# Binding the Ferric Uptake Regulation Protein: A Study in Mutations

The target is the bacterial ferric uptake regulation protein.

Target sequence: MQTEIEKLLKSKDLSLTSVRLAVLEVLHHHPHSDADTIYQHVKGEIATTSKQAIYNNLSALVEKGILREIKPKGSSSLYETRVNDNHHHLICRECQSVTDVACKSHAPCLHVDDQHGFEIDEAEIVFWGTCPSCSSTPNNQKGENA

Starting binder, the first incumbent: GRYVDIIVRAELVDKKTGEEIDVQMRLRARGPAGKAEALRQSLIDFFLDFAKDYTILTMTSEVFQ

This is the structural model for those sequences.
Amino acid sequence: MQTEIEKLLKSKDLSLTSVRLAVLEVLHHHPHSDADTIYQHVKGEIATTSKQAIYNNLSALVEKGILREIKPKGSSSLYETRVNDNHHHLICRECQSVTDVACKSHAPCLHVDDQHGFEIDEAEIVFWGTCPSCSSTPNNQKGENA
Amino acid sequence: GRYVDIIVRAELVDKKTGEEIDVQMRLRARGPAGKAEALRQSLIDFFLDFAKDYTILTMTSEVFQ
């Protein structure tokens, strides 16, 4: 794990720092974490860690294509190390769990017919609905219509 | 290169089941800045094909550069 991370960072011309390695390790074990969650984990291992150091590392890692940033409407960005495989995400309205969704007929891969000369770096679909765990709860009345 | 983000957001209702879903489709791309609106339309076209089995309650699209 760590050896593969070190190779990846070198291949993208990024320095090997304790904080950067810790960020990647946290996201390997806790995909779909936001910056605040990542910060709390890294701070537990490296007490001098600042929130700004976390944001700077996340920004650089996304820019280099090492991390995928998920930008759900009305929520903090979520991060994962799973890149370049055109998967999607389901966010449960009830429990806020985030599930990976493979491209299938009911959730097709996002491919536009005409890219107009653009190179597409990321294509994602996020769905909001009710996860199987929340859907299996008897009498699941929330009293909401919006 | 410079990045462009194109985002389509929609609130949908499945025509057969009545199930409500919300969707966000995002492209992050590099290319000719003068063509961003054309790429936005391409994403809208994909969304409309996806949404054939849904009633569209709301839909928005944005370009970020």

Structures and binding effects here are all computed, not measured, so experiments could show something different.

## 1. R9N and I21F

In the binder's first strand, Arg9 rests against the target's Lys73. In the second strand, Ile21 only grazes the target's Arg93, Phe127 and Trp128. Choose one label for R9N with I21F: beneficial, detrimental, or neutral.

Prediction: Beneficial. Both mutations carry forward into a new incumbent. Asn9 still rests against Lys73, while Phe21 now sits firmly on the target's Phe127. One likely help is that Asn9 no longer holds a positive charge beside a lysine, though the two mutations are not separated.

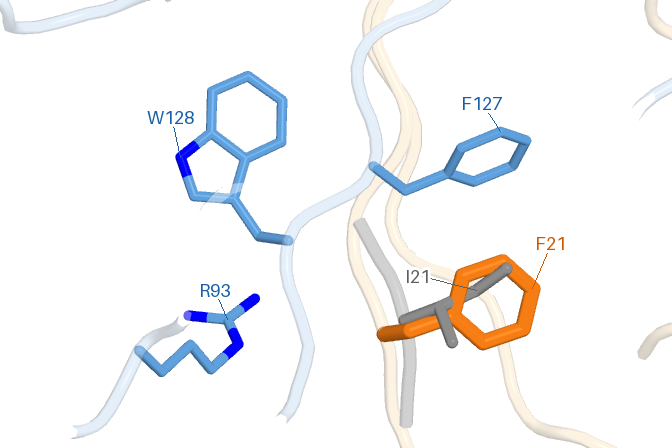
Close-up of I21F with the target's Arg93, Phe127 and Trp128; the old side chain is gray, the new one orange and the target's residues blue. Dashes in these pictures mark polar contacts in a single prediction; the text counts only contacts that most of the models share.

## 2. R26D and R30E

Both arginines lie in the binder's second strand. Arg26 hydrogen-bonds to the backbone of the target's Glu69, lies against Lys71 despite the like charge, and forms a salt bridge with Glu124. Arg30 forms salt bridges with the target's Glu119 and Asp121. Does the R26D, R30E variant outperform the incumbent at binding?

Prediction: No, it underperforms, and the incumbent stays. Asp26 and Glu30 keep only their backbone pairing with the target's Glu124 and Glu119. The likely reason is charge: acidic side chains now face an acidic stretch of the target.

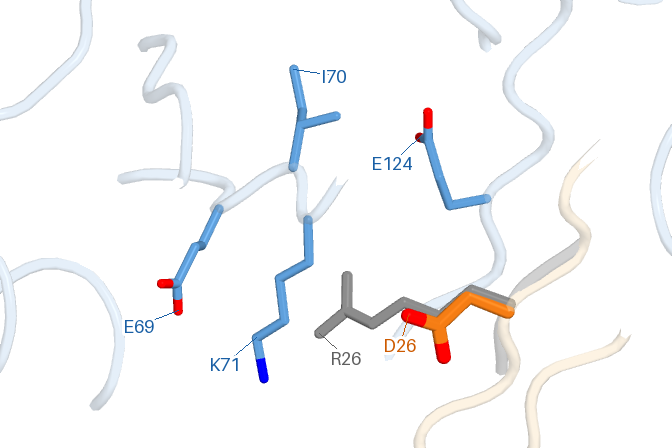
Close-up of R26D with the target's Glu69, Ile70, Lys71 and Glu124.

## 3. R26A, L27N, A38Q and L39N

Arg26 has the contacts just described. Its strand neighbor Leu27 nestles against the target's Leu110, Ile120 and Ala123. On the binder's first helix, Ala38 touches the target's His116 and bonds to it through its backbone, and Leu39 covers Gln115, Phe118 and Ile120. Is this set of mutations likely to be harmful to binding?

Prediction: Yes, likely very harmful; the incumbent is kept. Ala26 retains only backbone pairing. Asn27 keeps just Ile120, and Asn39 loses Ile120 but gains a hydrogen bond to the backbone of Gln115. Gln38 keeps its predecessor's contacts. Putting polar side chains at two greasy positions probably hurts, but the variant cannot say which mutation costs most.

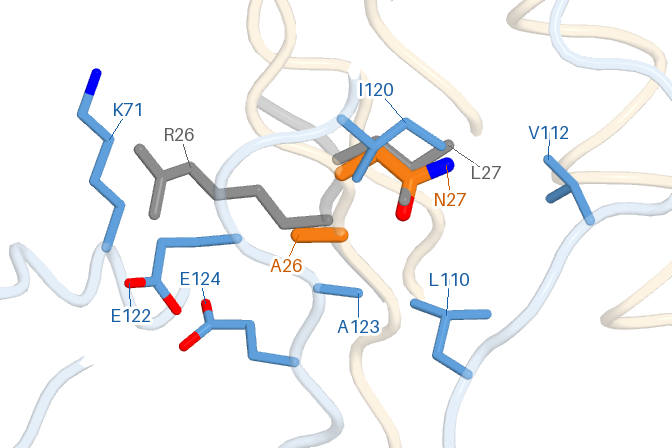
Close-up of R26A and L27N with the target's Lys71, Leu110, Val112, Ile120, Glu122, Ala123 and Glu124.

## 4. D5G, E19M, L39F and F50M

Asp5, in the first strand, forms a salt bridge with the target's Lys71. Glu19, in the second, has no steady contact. On the helix, Leu39 covers the target's Gln115, Phe118 and Ile120, and Phe50 touches Pro108 and Phe127. What is the expected affinity change for this variant?

Prediction: A large decrease, so nothing carries forward. Gly5 touches nothing, Met19 is as idle as Glu19, and Met50 keeps Pro108 but loses Phe127. Phe39 reaches the same three residues as Leu39. Losing the charge pair at position 5 may contribute, but the four mutations cannot be untangled.

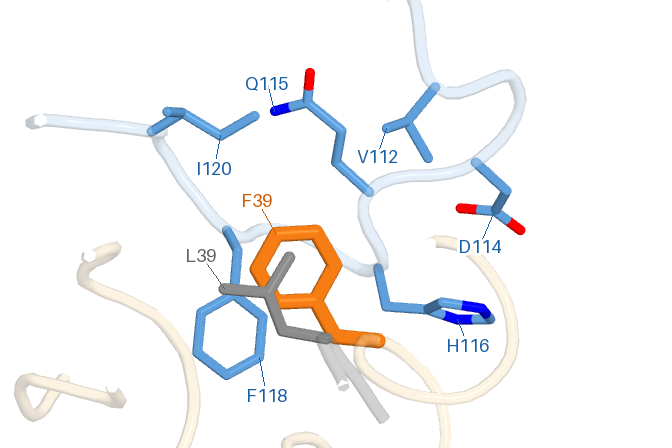
Close-up of L39F with the target's Val112, Asp114, Gln115, His116, Phe118 and Ile120.

## 5. E19Q, K35N, A36F and S42Y

Glu19 is idle. Lys35, in the loop before the helix, lies along the target's Phe118, which Ala36 just grazes. Ser42, on the helix, sits against the target's Val112 and hydrogen-bonds to His116 and the backbone of Asp114. After these mutations, does the binder bind the target more or less avidly?

Prediction: Apparently neither; binding looks unchanged, and the incumbent stays. Gln19 remains idle, Asn35 keeps Phe118, and Phe36 now presses on it too. Tyr42 trades its predecessor's hydrogen bonds for one to the backbone of His111, and keeps Val112. The larger aromatic side chains may win back in contact what is lost in hydrogen bonds.

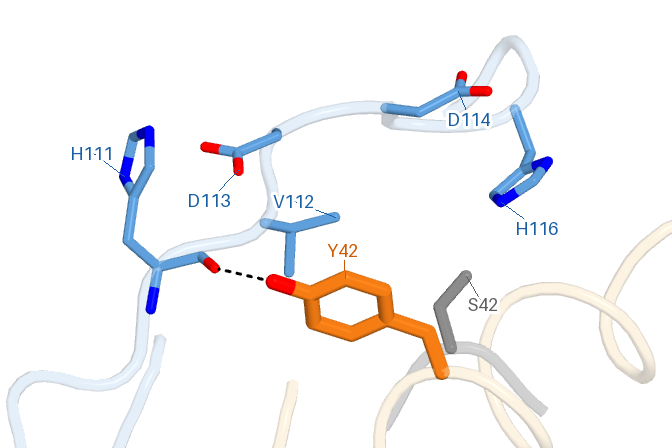
Close-up of S42Y with the target's His111, Val112, Asp113, Asp114 and His116.

## 6. Q24E and R30K

Gln24, in the second strand, hydrogen-bonds through its side chain to the backbone of the target's Lys71 and Lys73, and also lies on Trp128. Arg30 holds its salt bridges with the target's Glu119 and Asp121. What do Q24E and R30K do to binding?

Prediction: They weaken binding, by a wide margin, and the incumbent remains. Glu24 keeps Trp128 and its backbone pairing with Val126, but loses both side-chain hydrogen bonds. Lys30 loses both salt bridges despite keeping the positive charge. These lost polar links are a plausible cause, though their shares are unknown.

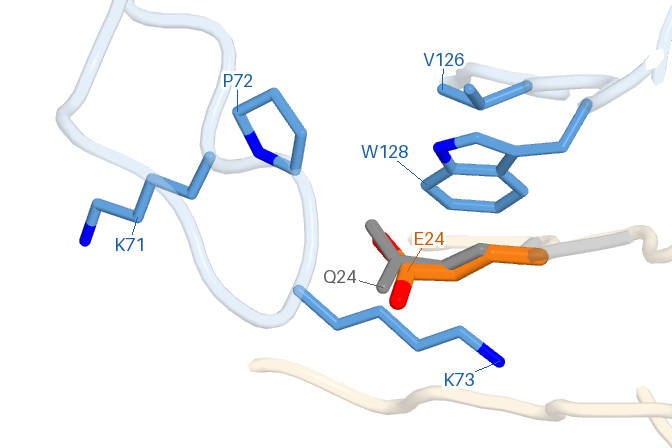
Close-up of Q24E with the target's Lys71, Pro72, Lys73, Val126 and Trp128.

## 7. V4I and L27I

Val4, in the first strand, sits on the target's Phe118. Leu27 fills its place beside the target's Leu110, Ile120 and Ala123. Choose one label for V4I with L27I: beneficial, detrimental, or neutral.

Prediction: Neutral, so the incumbent is unchanged. Ile4 and Ile27 touch exactly what their predecessors touched. Elsewhere, Arg30 loses its salt bridges with the target's Glu119 and Asp121. The near-even result probably reflects how alike these greasy side chains are.

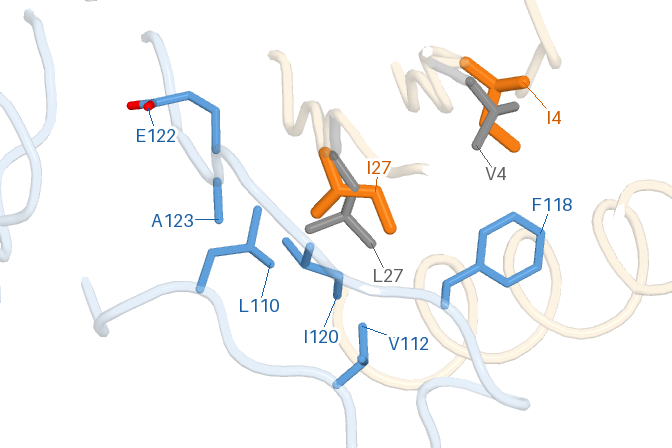
Close-up of L27I and V4I with the target's Leu110, Val112, Phe118, Ile120, Glu122 and Ala123.

## 8. D22A and T60Q

Asp22, in the second strand, forms a salt bridge with the target's Arg93, lies against Trp128 and pairs with it through the backbone. Thr60, in the third strand, only grazes the target's Lys73. Does the D22A, T60Q variant outperform the incumbent?

Prediction: No, they perform alike, and the incumbent stays. Ala22 loses the salt bridge but keeps both contacts with Trp128, and Gln60 does no more than Thr60 did. The charge pair with Arg93 therefore seems to add little here.

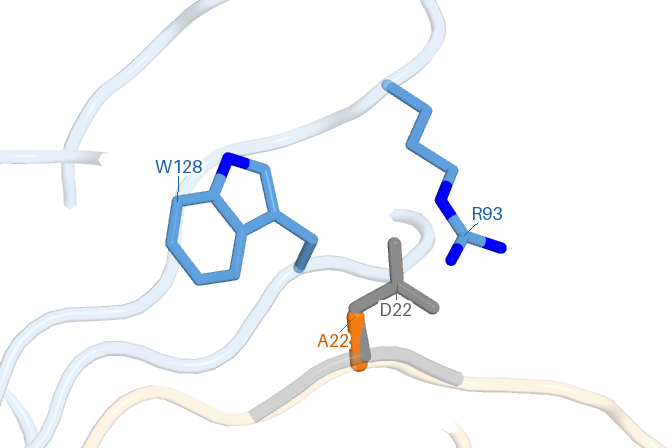
Close-up of D22A with the target's Arg93 and Trp128.

## 9. P32R and A36T

Pro32, in the loop leading to the helix, rests on the target's Gly117 and Phe118. Ala36, early in the helix, grazes Phe118. Is P32R with A36T likely to be harmful to binding?

Prediction: No, likely neutral; the incumbent is kept. Arg32 has no steady contact, and Thr36 still only grazes Phe118. Contacts at this edge of the interface appear to be worth little on their own.

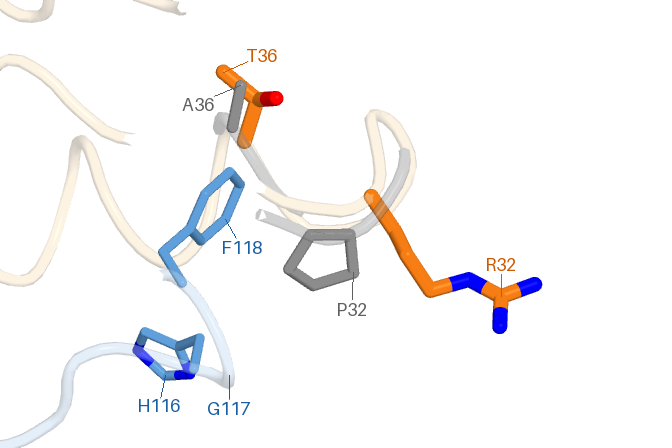
Close-up of P32R and A36T with the target's His116, Gly117 and Phe118.

## 10. D22I and Q24Y

Asp22 again starts with its salt bridge to the target's Arg93 and its contacts with Trp128. Gln24 starts with its hydrogen bonds to the backbone of Lys71 and Lys73, and its place on Trp128. What is the expected affinity change for the D22I, Q24Y variant?

Prediction: A large decrease, leaving the incumbent in place. Ile22 keeps Trp128 but not the salt bridge. Tyr24 gives up both hydrogen bonds and Trp128, touching Val126 instead. The loss of glutamine's polar links is a likely factor, although D22I may also contribute.

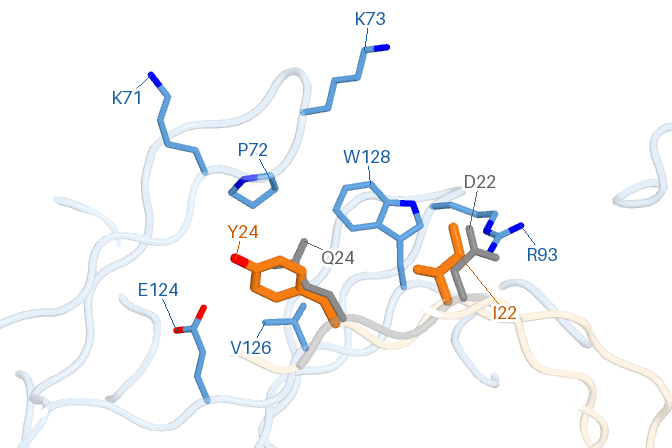
Close-up of Q24Y and D22I with the target's Lys71, Pro72, Lys73, Arg93, Glu124, Val126 and Trp128.

## 11. A29N and F50Y

Ala29, in the second strand, touches the target's Phe118 and Ile120. Phe50, on the helix, touches Pro108 and Phe127. After A29N and F50Y, does the binder bind the target more or less avidly?

Prediction: Apparently neither; binding looks unchanged, and the incumbent stands. Asn29 keeps both contacts. Tyr50 keeps Pro108 and loses Phe127. Tyrosine is still a large aromatic, which may be why the swap is tolerated.

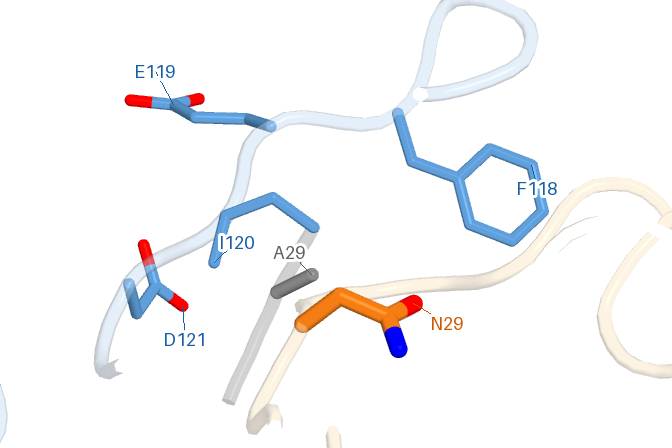
Close-up of A29N with the target's Phe118, Glu119, Ile120 and Asp121.

## 12. L27K and R28Y

Leu27 has its greasy contacts with the target's Leu110, Ile120 and Ala123. Next to it, Arg28 lies against the target's Glu122 and pairs through its backbone with Asp121 and Glu122. What do L27K and R28Y do to binding?

Prediction: They weaken binding, so the incumbent holds. Lys27 keeps only Leu110, while Tyr28 repeats the contacts of Arg28. A charged side chain among greasy neighbors is the likelier problem, but R28Y also removes a positive charge near acidic residues.

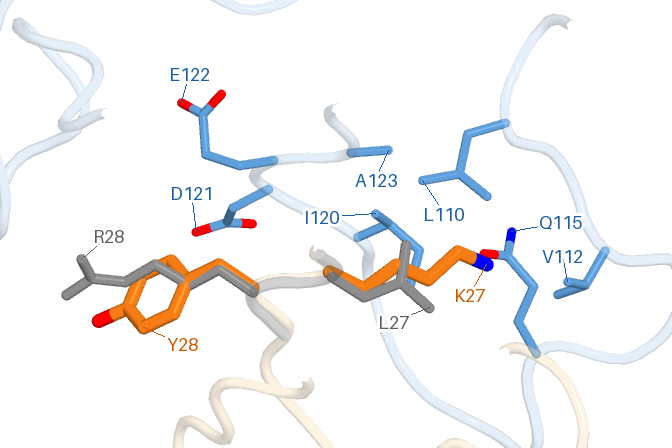
Close-up of R28Y and L27K with the target's Leu110, Val112, Gln115, Ile120, Asp121, Glu122 and Ala123.

## 13. M25N, L27Y, K35A and L43E

Met25, in the second strand, covers the target's Ile125. Leu27 has its usual three partners, Lys35 lies on Phe118, and Leu43, on the helix, meets Leu110. Choose one label for this set: beneficial, detrimental, or neutral.

Prediction: Detrimental, and strongly so; the incumbent stays. Asn25 merely grazes Glu124 and Ile125. Tyr27 gains Val112 but loses Leu110, and Glu43 loses Leu110 as well. Ala35 keeps Phe118. Polar or charged groups in place of Met25 and Leu43 probably suit this greasy surface poorly.

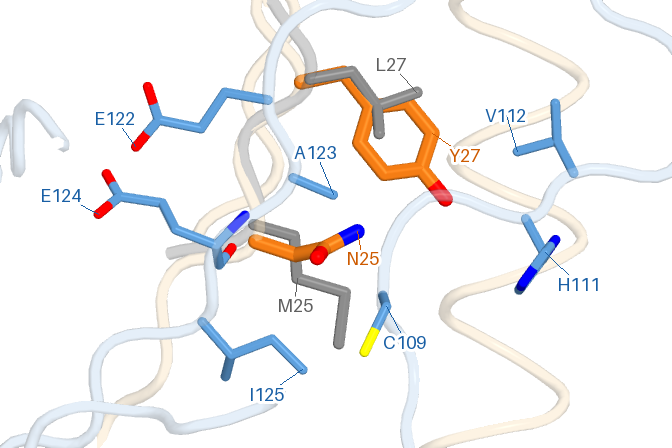
Close-up of L27Y and M25N with the target's Cys109, His111, Val112, Glu122, Ala123, Glu124 and Ile125.

## 14. V4F, E19N, F21E and R26A

Val4 sits on the target's Phe118, Glu19 is idle, and Phe21 lies on Phe127. Arg26 holds the backbone of Glu69, a salt bridge with Glu124 and a crowded spot by Lys71. Does this variant outperform the incumbent?

Prediction: Yes, it outperforms, and all four mutations carry forward. Phe4 still sits on Phe118, Asn19 is idle, Glu21 only grazes Arg93, and Ala26 keeps just its backbone pairing with Glu124. Elsewhere, Arg30 gains a hydrogen bond to the backbone of Glu63 and loses its salt bridge with Glu119. The larger greasy surface of Phe4 may help, but the contacts do not really explain the gain.

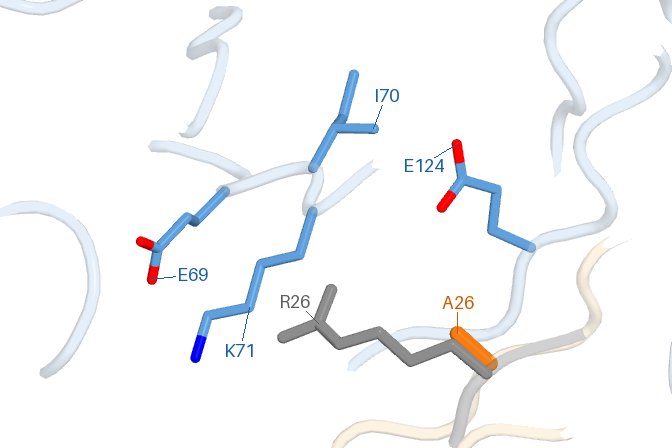
Close-up of R26A with the target's Glu69, Ile70, Lys71 and Glu124.

## 15. E21I and Q24R

Glu21 now only grazes the target's Arg93. Gln24 hydrogen-bonds to the backbone of Lys71 and Lys73 and lies against Val126 and Trp128. Is E21I with Q24R likely to be harmful to binding?

Prediction: Yes, likely very harmful, so the incumbent is retained. Ile21 makes slight contact with Arg93, Phe127 and Trp128. Arg24 keeps Trp128 but loses both hydrogen bonds. It also brings a positive charge close to two lysines, a plausible source of repulsion.

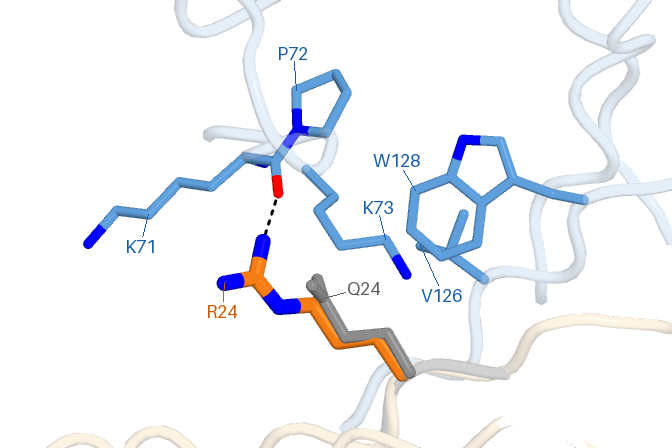
Close-up of Q24R with the target's Lys71, Pro72, Lys73, Val126 and Trp128.

## 16. F4Y, R28A, S42A and L43N

Phe4 sits on the target's Phe118. Arg28 now forms a salt bridge with Glu69, close to the like-charged Lys71. Ser42 touches Val112 and hydrogen-bonds to His116 and the backbone of Asp114, while Leu43 meets Leu110. What is the expected affinity change?

Prediction: A large decrease; the incumbent remains. Tyr4 keeps Phe118, but Ala28 loses the salt bridge, Ala42 only grazes Asp114 and His116, and Asn43 touches nothing. Several anchors vanish together, which likely explains the drop without ranking them.

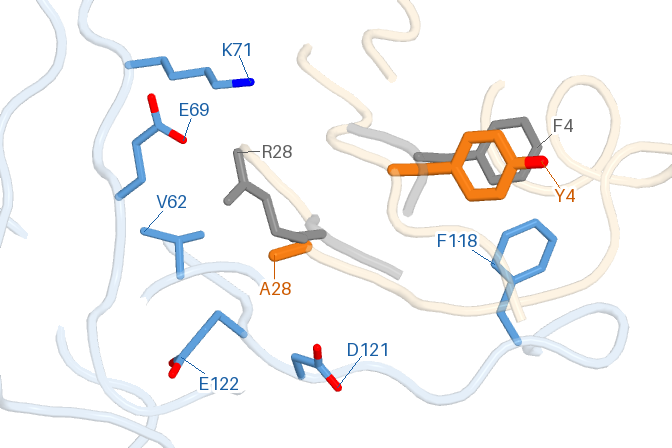
Close-up of R28A and F4Y with the target's Val62, Glu69, Lys71, Phe118, Asp121 and Glu122.

## 17. M25F, L27Y, A36V and L43Y

Met25 covers the target's Ile125, Leu27 sits by Leu110, Ile120 and Ala123, Ala36 grazes Phe118, and Leu43 meets Leu110. After these mutations, does the binder bind the target more or less avidly?

Prediction: Far less avidly, it seems, and the incumbent stays. Phe25 adds Leu110 to Ile125, and Val36 settles on Phe118. Tyr27 loses Ile120, while Tyr43 swaps Leu110 for Val112 and Ile120. Contact is not scarce, so the added bulk may be crowding the interface.

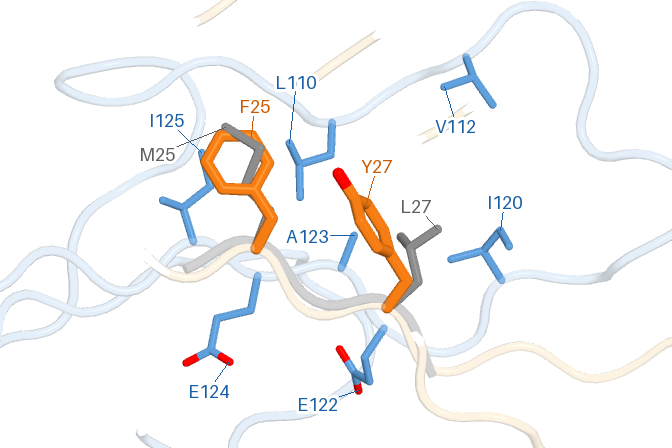
Close-up of L27Y and M25F with the target's Leu110, Val112, Ile120, Glu122, Ala123, Glu124 and Ile125.

## 18. M25A, L27E, R28K and L39S

Met25, Leu27 and Arg28 start with the contacts given above, including Arg28's salt bridge with the target's Glu69. Leu39 covers Gln115, Phe118 and Ile120. What does this set do to binding?

Prediction: It weakens binding severely, and the incumbent holds. The modelled complex is too uncertain for any new contacts to be read. A likely contributor is the loss of greasy surface at positions 25, 27 and 39, with a charge added at 27.

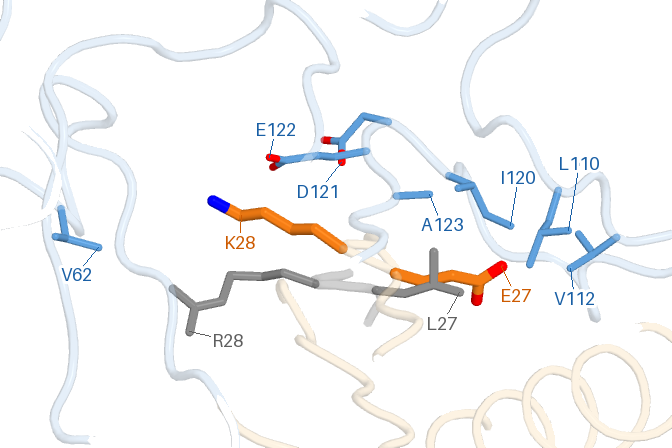
Close-up of R28K and L27E with the target's Val62, Leu110, Val112, Ile120, Asp121, Glu122 and Ala123.

## 19. Q24M, A26Y, G31Y and L39W

Gln24 has its hydrogen bonds to the backbone of the target's Lys71 and Lys73, and Ala26 pairs with Glu124 through its backbone. Gly31, in the loop, grazes Gly117 and Phe118, and Leu39 covers Gln115, Phe118 and Ile120. Choose one label for this set: beneficial, detrimental, or neutral.

Prediction: Detrimental, by a large margin, so the incumbent is unchanged. Again the model offers no dependable placement, and no new contacts can be described. Three much bulkier side chains may simply not fit, but that remains a guess.

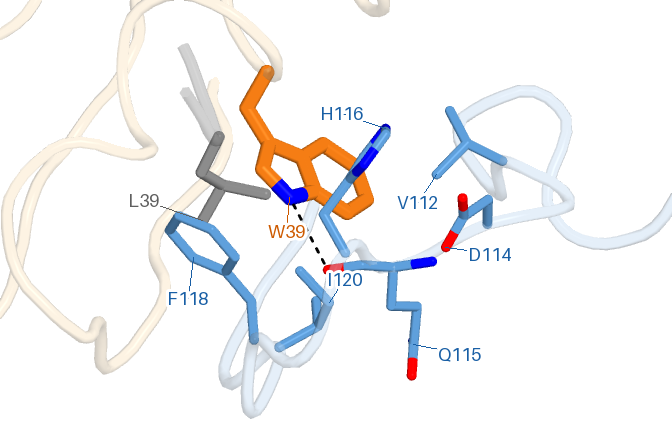
Close-up of L39W with the target's Val112, Asp114, Gln115, His116, Phe118 and Ile120.

## The final design

The best design overall is the variant from question 14, which also carries R9N from question 1. It is predicted to bind far better than the starting design.

Final binder: GRYFDIIVNAELVDKKTGNEEDVQMALRARGPAGKAEALRQSLIDFFLDFAKDYTILTMTSEVFQ

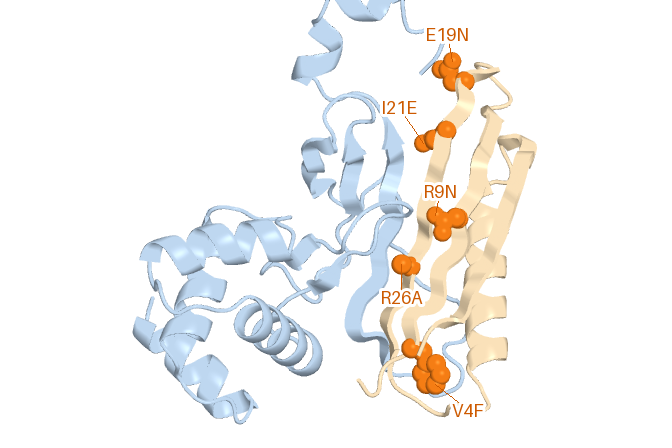
The whole final complex, with the target pale blue, the binder pale orange and the side chains that differ from the start shown as orange spheres.

## What this target wants from a binder

The predictions favor a greasy core facing the target's Leu110, Phe118, Ile120, Ala123 and Ile125. Leu27, Leu39, Leu43 and Met25 supply it. Isoleucine is tolerated at 27, but every polar, charged or aromatic replacement tried at these four positions falls in a losing variant. Other mutations were always present, so the cost of each is unproven. Phe46, never varied, and Phe50 extend this surface, and tyrosine is tolerated at 50.

Gln24 looks worth keeping for its hydrogen bonds to the backbone of Lys71 and Lys73. Glutamate, tyrosine, arginine and methionine there all coincide with large predicted losses, though never alone. Arginine also seems the safer choice at 28 and 30, near the target's acidic residues.

Position 26 does not need its arginine: alanine appears in the best design, while aspartate appears in a losing one. Position 4 accepts valine, isoleucine or phenylalanine against Phe118. Asp22 can apparently become alanine, and Ser42 can become tyrosine. The edge positions 29, 32 and 36 also tolerate some change.

What to avoid, on these predictions, is charge or polarity in the greasy core, extra bulk there, acidic side chains facing Glu119, Asp121 and Glu124, and positive charge beside Lys71 and Lys73.